Editing a minibinder against TsaE

The target is the tRNA threonylcarbamoyladenosine biosynthesis protein TsaE from Bacteroidota.

Target sequence: MPNTIVYSLEEVEEIAKRLLKAAAPEQSIWTFTGEIGAGKTTLIKAICRTLGSEETISSPTFSLVNEYEDQMGETFYHMDLYRLNDVEEALDIGIEEYLDSGRRCLIEWPGLIEHLLPEDTFRIKLEIGSDSSRKIIFL

Starting binder sequence: SPYYLYRNRFVVFVREARSLEAALRAAEAMVAGIDDRTLKLVEIRPGRRGNYYFTFQILTLRPRPRR

Folding the sequences together gives this model.
Amino acid sequence: MPNTIVYSLEEVEEIAKRLLKAAAPEQSIWTFTGEIGAGKTTLIKAICRTLGSEETISSPTFSLVNEYEDQMGETFYHMDLYRLNDVEEALDIGIEEYLDSGRRCLIEWPGLIEHLLPEDTFRIKLEIGSDSSRKIIFL
Amino acid sequence: SPYYLYRNRFVVFVREARSLEAALRAAEAMVAGIDDRTLKLVEIRPGRRGNYYFTFQILTLRPRPRR
């Protein structure tokens, strides 16, 4: 059964910590799905803060790829694929190199690259709840 | 210096530009609003169909404690 948590936005830091504990060490590729406004970027920023990347989370919202360092000095990536039209555009940026790097990749809007994702991808879905809460579903 | 430096990188995408010059101008317009940052263009990657990918590095200066 998938894990399902209902949370408010004020709890987002605790959710980020829970996700970091839930993922297996080898699950470096994380995907975030959900409608616009579901809180994907807010949650990713909380994950970045938990990893120790205070200053690097100010990257512009229009960027395709953002590169950060965690508190151990290891590189990780945040990718927002919303603006891509097809898989060729993802291939042109070297998406396969990112996916094969062994580095953590936090990927919003992964639809165009589903065929490229590892089988053990840590998949996170956000839904807006009926009472302004958020529901997070992950395997 | 009164500051110390940290940095991160980000990639912006310009689709189907007529030229590198046009693509660069578009990328510069996208990044024009970044506050408190020194931006350094560190890589240009041409793609297919006139696509361009510009890697910028944010050179963020943090004030040193003065107390």

All structures and binding changes described here are computed by a model, not measured.

Problem: Binder Arg37, in a loop, only grazes target Ser58. Does changing arginine 37 to threonine hurt predicted binding?

Solution: Yes, severely, and the starting sequence remains the working design. The model cannot place the variant on the target with confidence. So faint an original contact does not explain so large a loss.

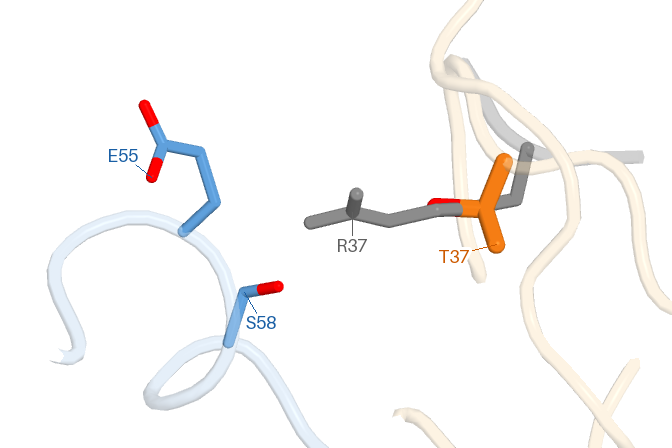
Arginine 37 (gray) to threonine (orange), overlaid on the earlier design's pose, with target Glu55 and Ser58 in blue. In every panel, a dashed line is a polar contact in that particular model; the text goes by what most predictions agree on, which may be fewer bonds.

Problem: Tyr53, on the binder's third strand, rests against target Leu64, Asp92 and Ile93. How does the tyrosine 53 to lysine variant stack up against the working design?

Solution: Roughly level in predicted binding, so it is not kept. Lysine still lies against target Ile93 and hydrogen bonds to that residue's backbone and to Tyr98. These bonds may offset the lost ring packing.

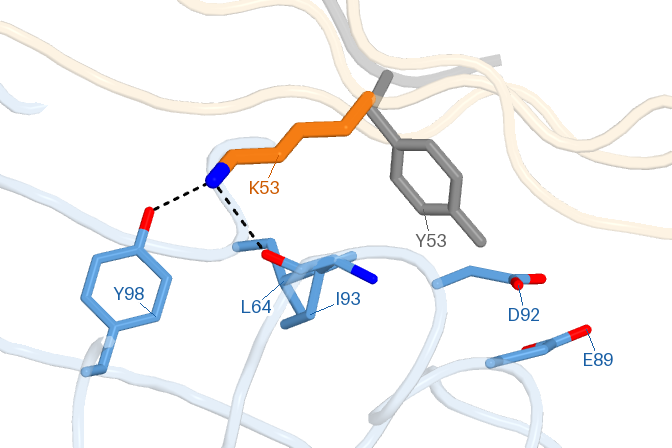
Tyrosine 53 to lysine, with target Leu64, Asp92, Ile93 and Tyr98.

Problem: Binder loop residue Arg49 forms salt bridges with target Asp86, Glu88 and Glu89. Would arginine 49 to tyrosine be a gain or a loss for binding?

Solution: Neither, the model predicts, and arginine stays. Tyrosine makes no lasting contact, which suggests that the bridges add little, perhaps because water competes for the charges.

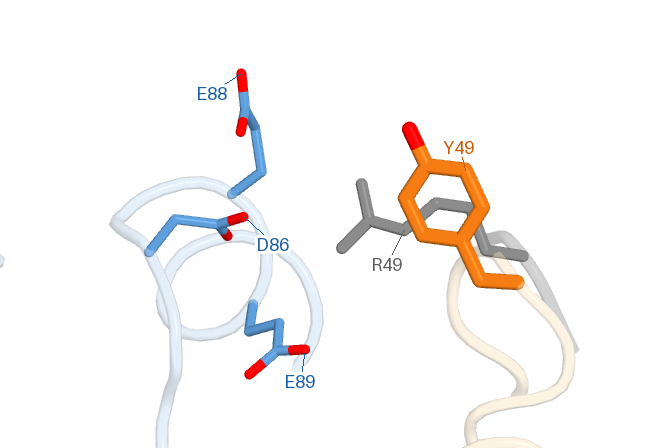
Arginine 49 to tyrosine, with target Asp86, Glu88 and Glu89.

Problem: Arg45, on the binder's second strand, hydrogen bonds to the backbone of target Asp92 and Ile93 and leans on Ile93. Does arginine 45 to glutamate hurt binding?

Solution: No, predicted binding is essentially unchanged, and the edit is set aside. Glutamate only brushes target Asp92. New contacts elsewhere, from binder Tyr6 to target Glu69 and binder Arg15 to target Asn85, may compensate.

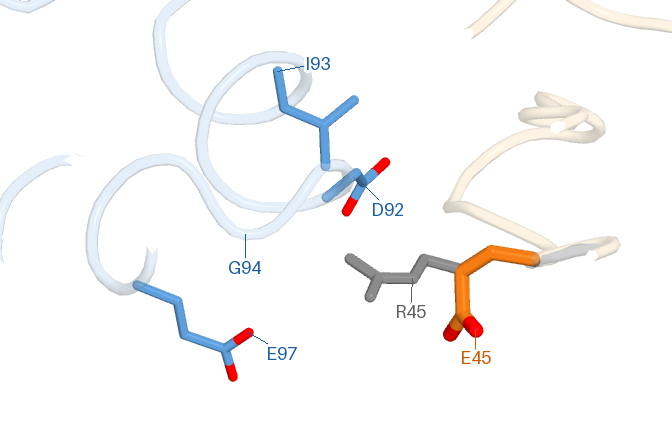
Arginine 45 to glutamate, with target Asp92, Ile93 and Glu97.

Problem: Binder loop residue Arg15 hydrogen bonds to the backbone of target Arg83 and forms a salt bridge with Glu89. How does arginine 15 to asparagine compare with the working design?

Solution: It is computed to bind about as well and is not kept. The shorter side chain scarcely reaches target Arg83 and Asn85. Binder Tyr4 and Tyr6 gain hydrogen bonds to target Glu69 and Glu67 respectively, possibly making up the difference.

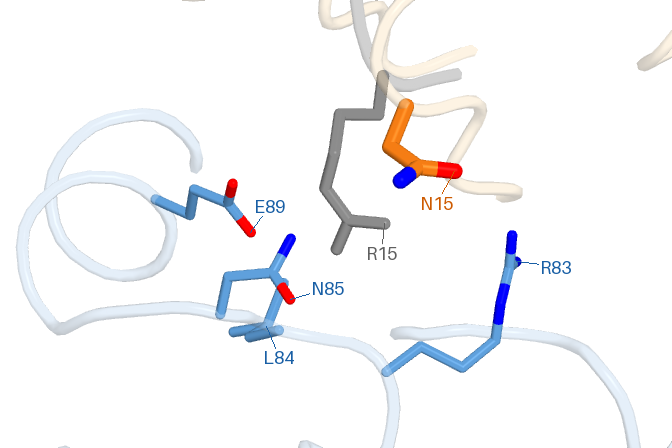
Arginine 15 to asparagine, with target Arg83, Asn85 and Glu89.

Problem: Asn8, on the binder's first strand, hydrogen bonds to target Ser59. Would asparagine 8 to aspartate be a gain or a loss?

Solution: A large predicted loss, so the edit is dropped. No reliable bound arrangement emerges. Aspartate is nearly the same shape as asparagine, so the likely cause is its negative charge near target Glu55 and Glu67.

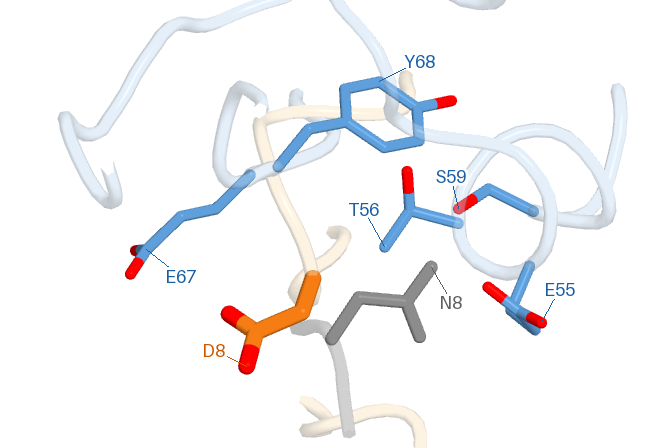
Asparagine 8 to aspartate, overlaid on the earlier design's pose, with target Glu55, Ser59 and Glu67.

Problem: Val11, on the binder's first strand, makes backbone-to-backbone hydrogen bonds with target Leu64 and Val65 and nestles against Val65. Does valine 11 to isoleucine hurt binding?

Solution: Yes, predicted binding falls sharply, and valine stays. The model cannot dock the variant with any certainty. Isoleucine lengthens one arm of valine's fork next to the backbone, a shape that may fit poorly where the strands pair.

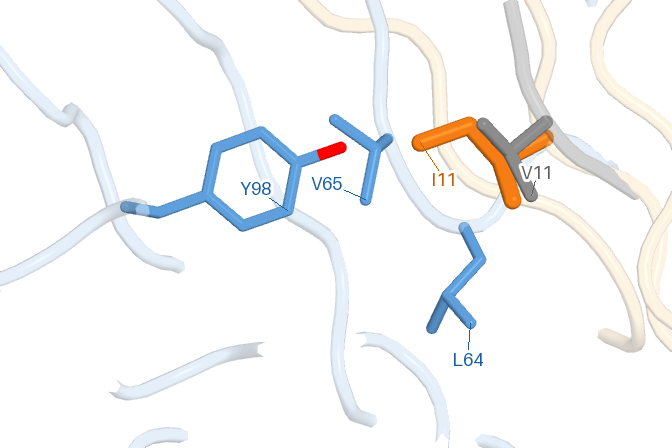
Valine 11 to isoleucine, overlaid on the earlier design's pose, with target Leu64, Val65 and Tyr98.

Problem: Binder Asn8 still has its hydrogen bond to target Ser59. How does the asparagine 8 to histidine variant stack up against the working design?

Solution: Far ahead in predicted binding, and it becomes the working design. Histidine itself only skims target Glu67, but binder Tyr6 now lies against target Tyr68 and Glu69 and hydrogen bonds to the Glu69 backbone. The benefit may be indirect, with a largely uncharged ring helping this end of the strand settle on an acidic surface.

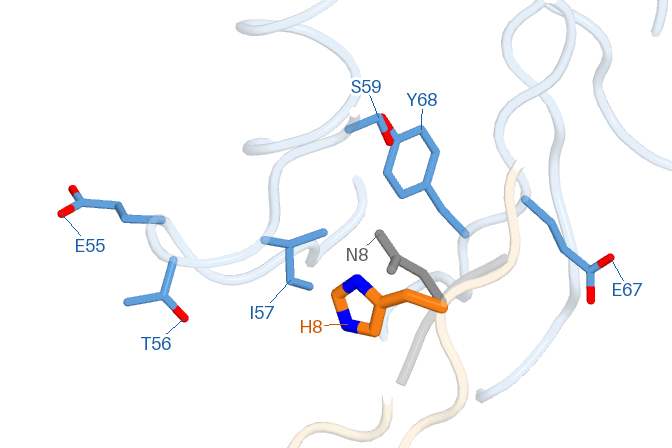
Asparagine 8 to histidine, with target Ser59, Glu67 and Tyr68.

Problem: Tyr6, on the binder's first strand, contacts target Tyr68 and Glu69, while binder Arg37 has no stable partner on the target. Would tyrosine 6 to glutamine together with arginine 37 to proline be a gain or a loss?

Solution: A predicted gain, and both edits are carried forward. Glutamine hydrogen bonds to the backbone of target Gly52, Glu54 and Glu69 and sits against Ser53. Binder Arg7 gains salt bridges to target Glu67 and Glu69, while the proline makes no lasting contact. The new bonds point toward glutamine, but this round cannot separate the two edits.

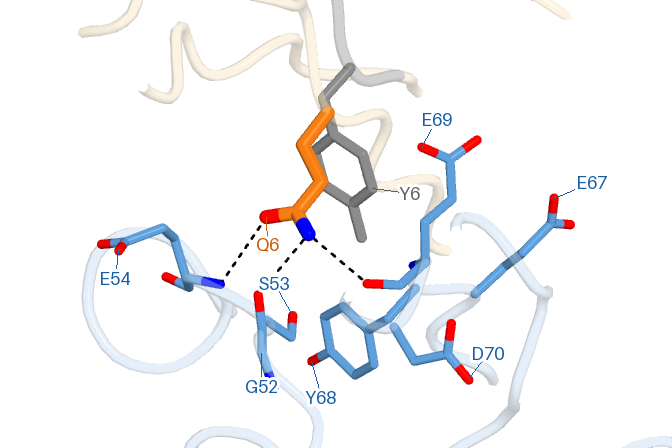
Tyrosine 6 to glutamine, with target Gly52, Ser53, Glu54 and Glu69.

Problem: Binder Gln6 now bonds to the target backbone at Gly52, Glu54 and Glu69. Does glutamine 6 to aspartate hurt binding?

Solution: Yes, the predicted loss is large, and glutamine stays. The model finds no trustworthy placement. Aspartate is shorter, lacks the amide's hydrogen bond donor and brings negative charge near target Glu69 and Asp70, any of which could be responsible.

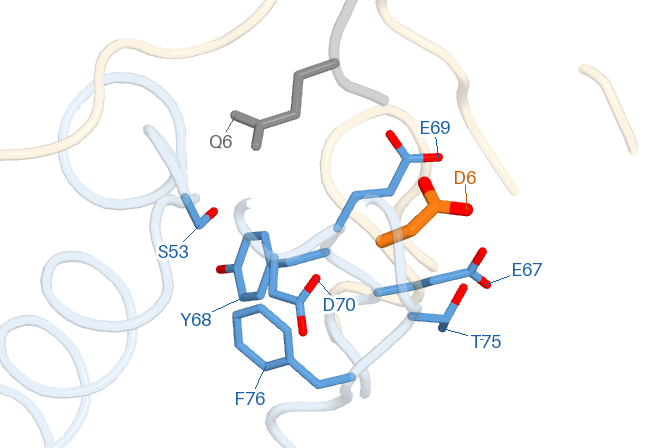
Glutamine 6 to aspartate, overlaid on the earlier design's pose, with target Ser53, Glu67, Glu69 and Asp70.

Problem: On the binder's first strand, Val12 touches target Phe62, and Phe13 lies against target Leu84 and Glu89. How does valine 12 to leucine plus phenylalanine 13 to glutamate compare with the working design?

Solution: Roughly level by prediction, so neither is kept. Leucine reaches target Pro60, Phe62 and Ser63, while glutamate meets target Leu64 but sits near the like charge of Glu89. Added packing and repulsion may cancel, though neither edit is tested alone.

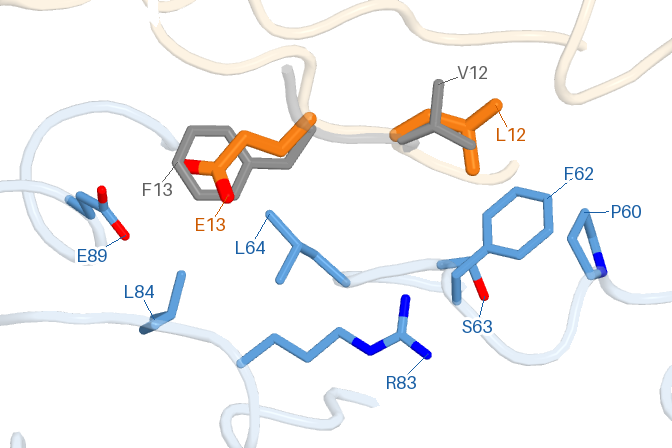
Valine 12 to leucine and phenylalanine 13 to glutamate, with target Pro60, Phe62, Leu64 and Glu89.

Problem: Binder Gln6 bonds to the backbone of target Gly52, Glu54 and Glu69, and binder Phe13 rests on target Leu84 and Glu89. Would glutamine 6 to tyrosine with phenylalanine 13 to glutamine be a gain or a loss?

Solution: Neither one in the model, and the working design stands. Tyrosine returns to target Tyr68 and Glu69 and bonds to Ser53, giving up the bonds to Gly52 and Glu54. Binder Gln13 hydrogen bonds to target Glu89. The edits could both be neutral, or could offset each other.

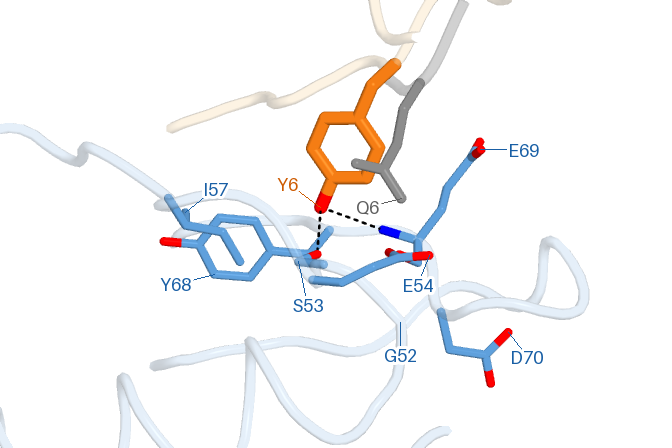
Glutamine 6 to tyrosine, with target Ser53, Tyr68 and Glu69.

Problem: Binder Val11 pairs with the backbone of target Leu64 and Val65, and binder Arg49 forms a salt bridge with target Asp86. Does valine 11 to leucine with arginine 49 to leucine hurt binding?

Solution: No, computed binding is essentially unchanged, and the pair is set aside. Binder Leu11 preserves the pairing and touches target Leu64, Val65 and Ile93, while binder Leu49 has no steady partner. Since leucine fits here, isoleucine's trouble is probably its branching pattern more than its size.

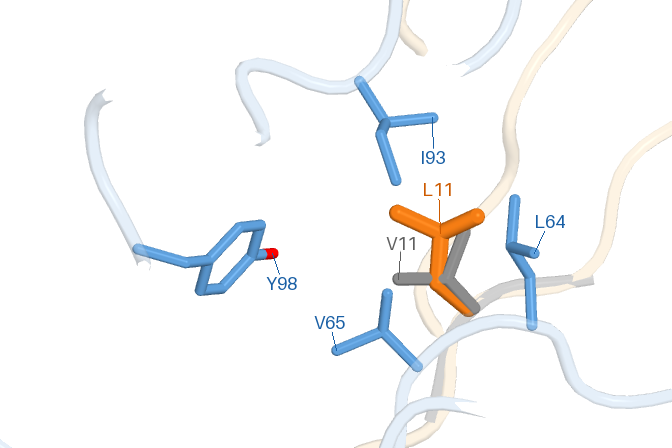
Valine 11 to leucine, with target Leu64, Val65 and Ile93.

Problem: Binder Phe13 still lies against target Leu84 and Glu89. How does phenylalanine 13 to glutamine, on its own, stack up against the working design?

Solution: Ahead of it in predicted binding, and the edit is carried forward. Glutamine rests on target Leu64 and hydrogen bonds to Glu89, so a neutral amide seems to suit this partly greasy, partly acidic spot. The same edit shows no gain alongside binder Tyr6, which suggests that glutamine is also preferable at position 6.

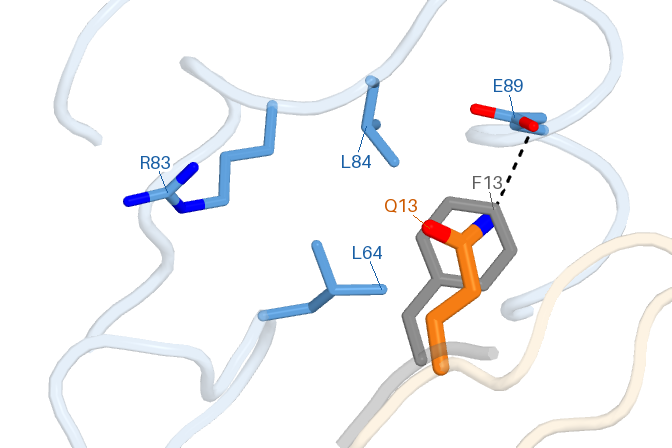
Phenylalanine 13 to glutamine, with target Leu64, Leu84 and Glu89.

Problem: Arg7, on the binder's first strand, forms salt bridges with target Glu67 and Glu69, and Met30, in the binder's helix, touches target Phe62. Would arginine 7 to glutamate with methionine 30 to isoleucine be a gain or a loss?

Solution: A predicted loss, and both are dropped. Glutamate hardly engages the two target acids, and binder Gln6 loses its bonds to target Gly52 and Glu54. Isoleucine still meets target Phe62. Charge reversal is the likelier cause, although it is not isolated.

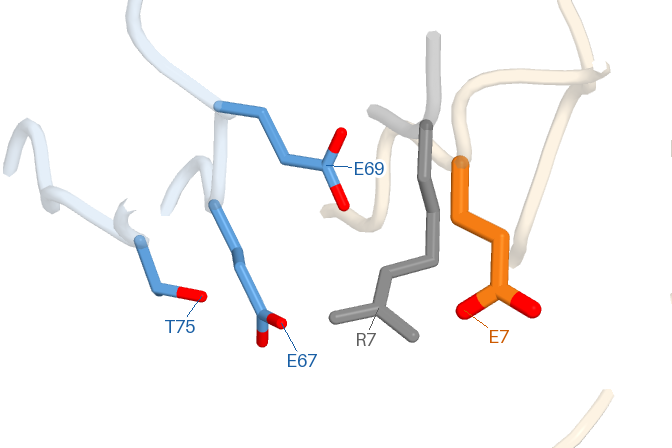
Arginine 7 to glutamate, with target Glu67, Glu69 and Thr75.

Problem: Binder Val12 touches target Phe62, while binder Arg45 bonds to the backbone of target Asp92 and Ile93 and forms a salt bridge with Glu97. Does valine 12 to leucine with arginine 45 to glutamine hurt binding?

Solution: No, modelled binding is about the same, and neither is kept. Leucine contacts target Phe62 and Ser63, and glutamine retains only the bond to target Asp92. As with glutamate earlier, position 45 appears not to need a positive charge.

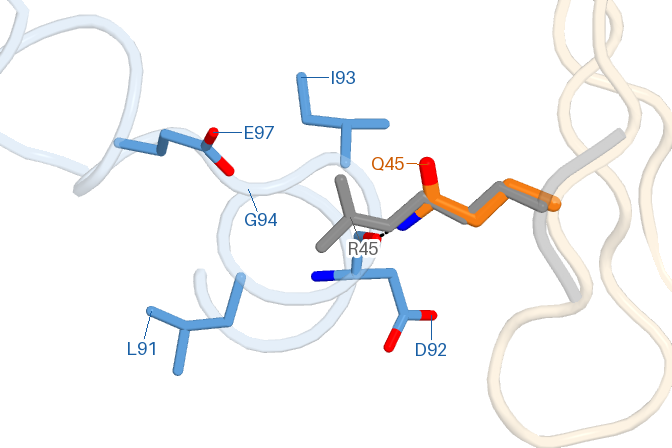
Arginine 45 to glutamine, with target Asp92, Ile93 and Glu97.

Problem: Binder Arg49 now forms salt bridges with target Asp86 and Glu88. How does arginine 49 to lysine compare with the working design?

Solution: Roughly level in predicted binding, so arginine stays. Lysine keeps the charge but makes no persistent contact. Together with the tyrosine and leucine variants, this suggests the bridges are dispensable.

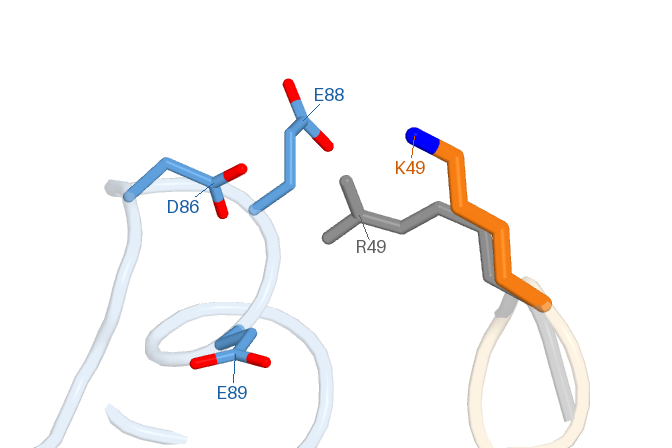
Arginine 49 to lysine, with target Asp86, Glu88 and Glu89.

The best design overall carries tyrosine 6 to glutamine, asparagine 8 to histidine, phenylalanine 13 to glutamine and arginine 37 to proline. It is predicted to bind far better than the start, with a confidently modelled interface.

Final binder sequence: SPYYLQRHRFVVQVREARSLEAALRAAEAMVAGIDDPTLKLVEIRPGRRGNYYFTFQILTLRPRPRR

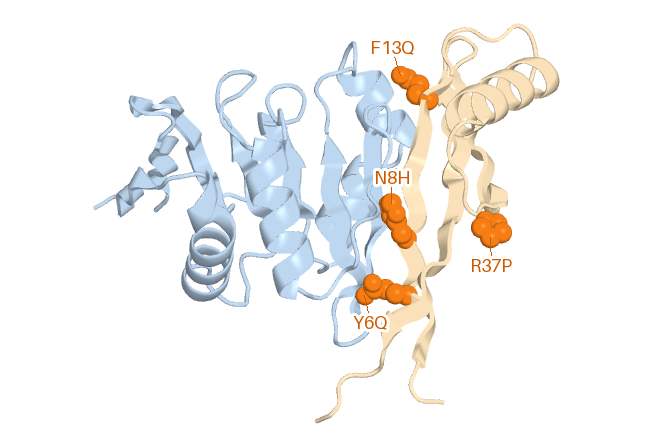
The whole final complex, with the target pale blue, the binder pale orange and side chains that differ from the start as orange spheres.

The predictions favor a binder whose first strand pairs, through the backbone of positions 9 and 11, with target Leu64, Val65 and Glu67. Valine or leucine suits position 11. Glutamine is favored at 6, where it bonds to the target backbone, and at 13, beside target Glu89. Arginine at 7 complements target Glu67 and Glu69. Histidine is strongly favored at 8, and in the final model it lies against target Ser59 and Tyr68 and hydrogen bonds to Asn66.

Binder Phe10, Val12, Met30 and Val31 supply hydrophobic packing around target Pro60 and Phe62, though no round tests polar replacements there. Binder positions 15, 45, 49 and 53 tolerate the substitutions tried, so a visible salt bridge is not necessarily an important one. The predictions disfavor aspartate at binder positions 6 and 8, probably glutamate at 7, isoleucine at 11 and, for reasons the contacts do not reveal, threonine at 37.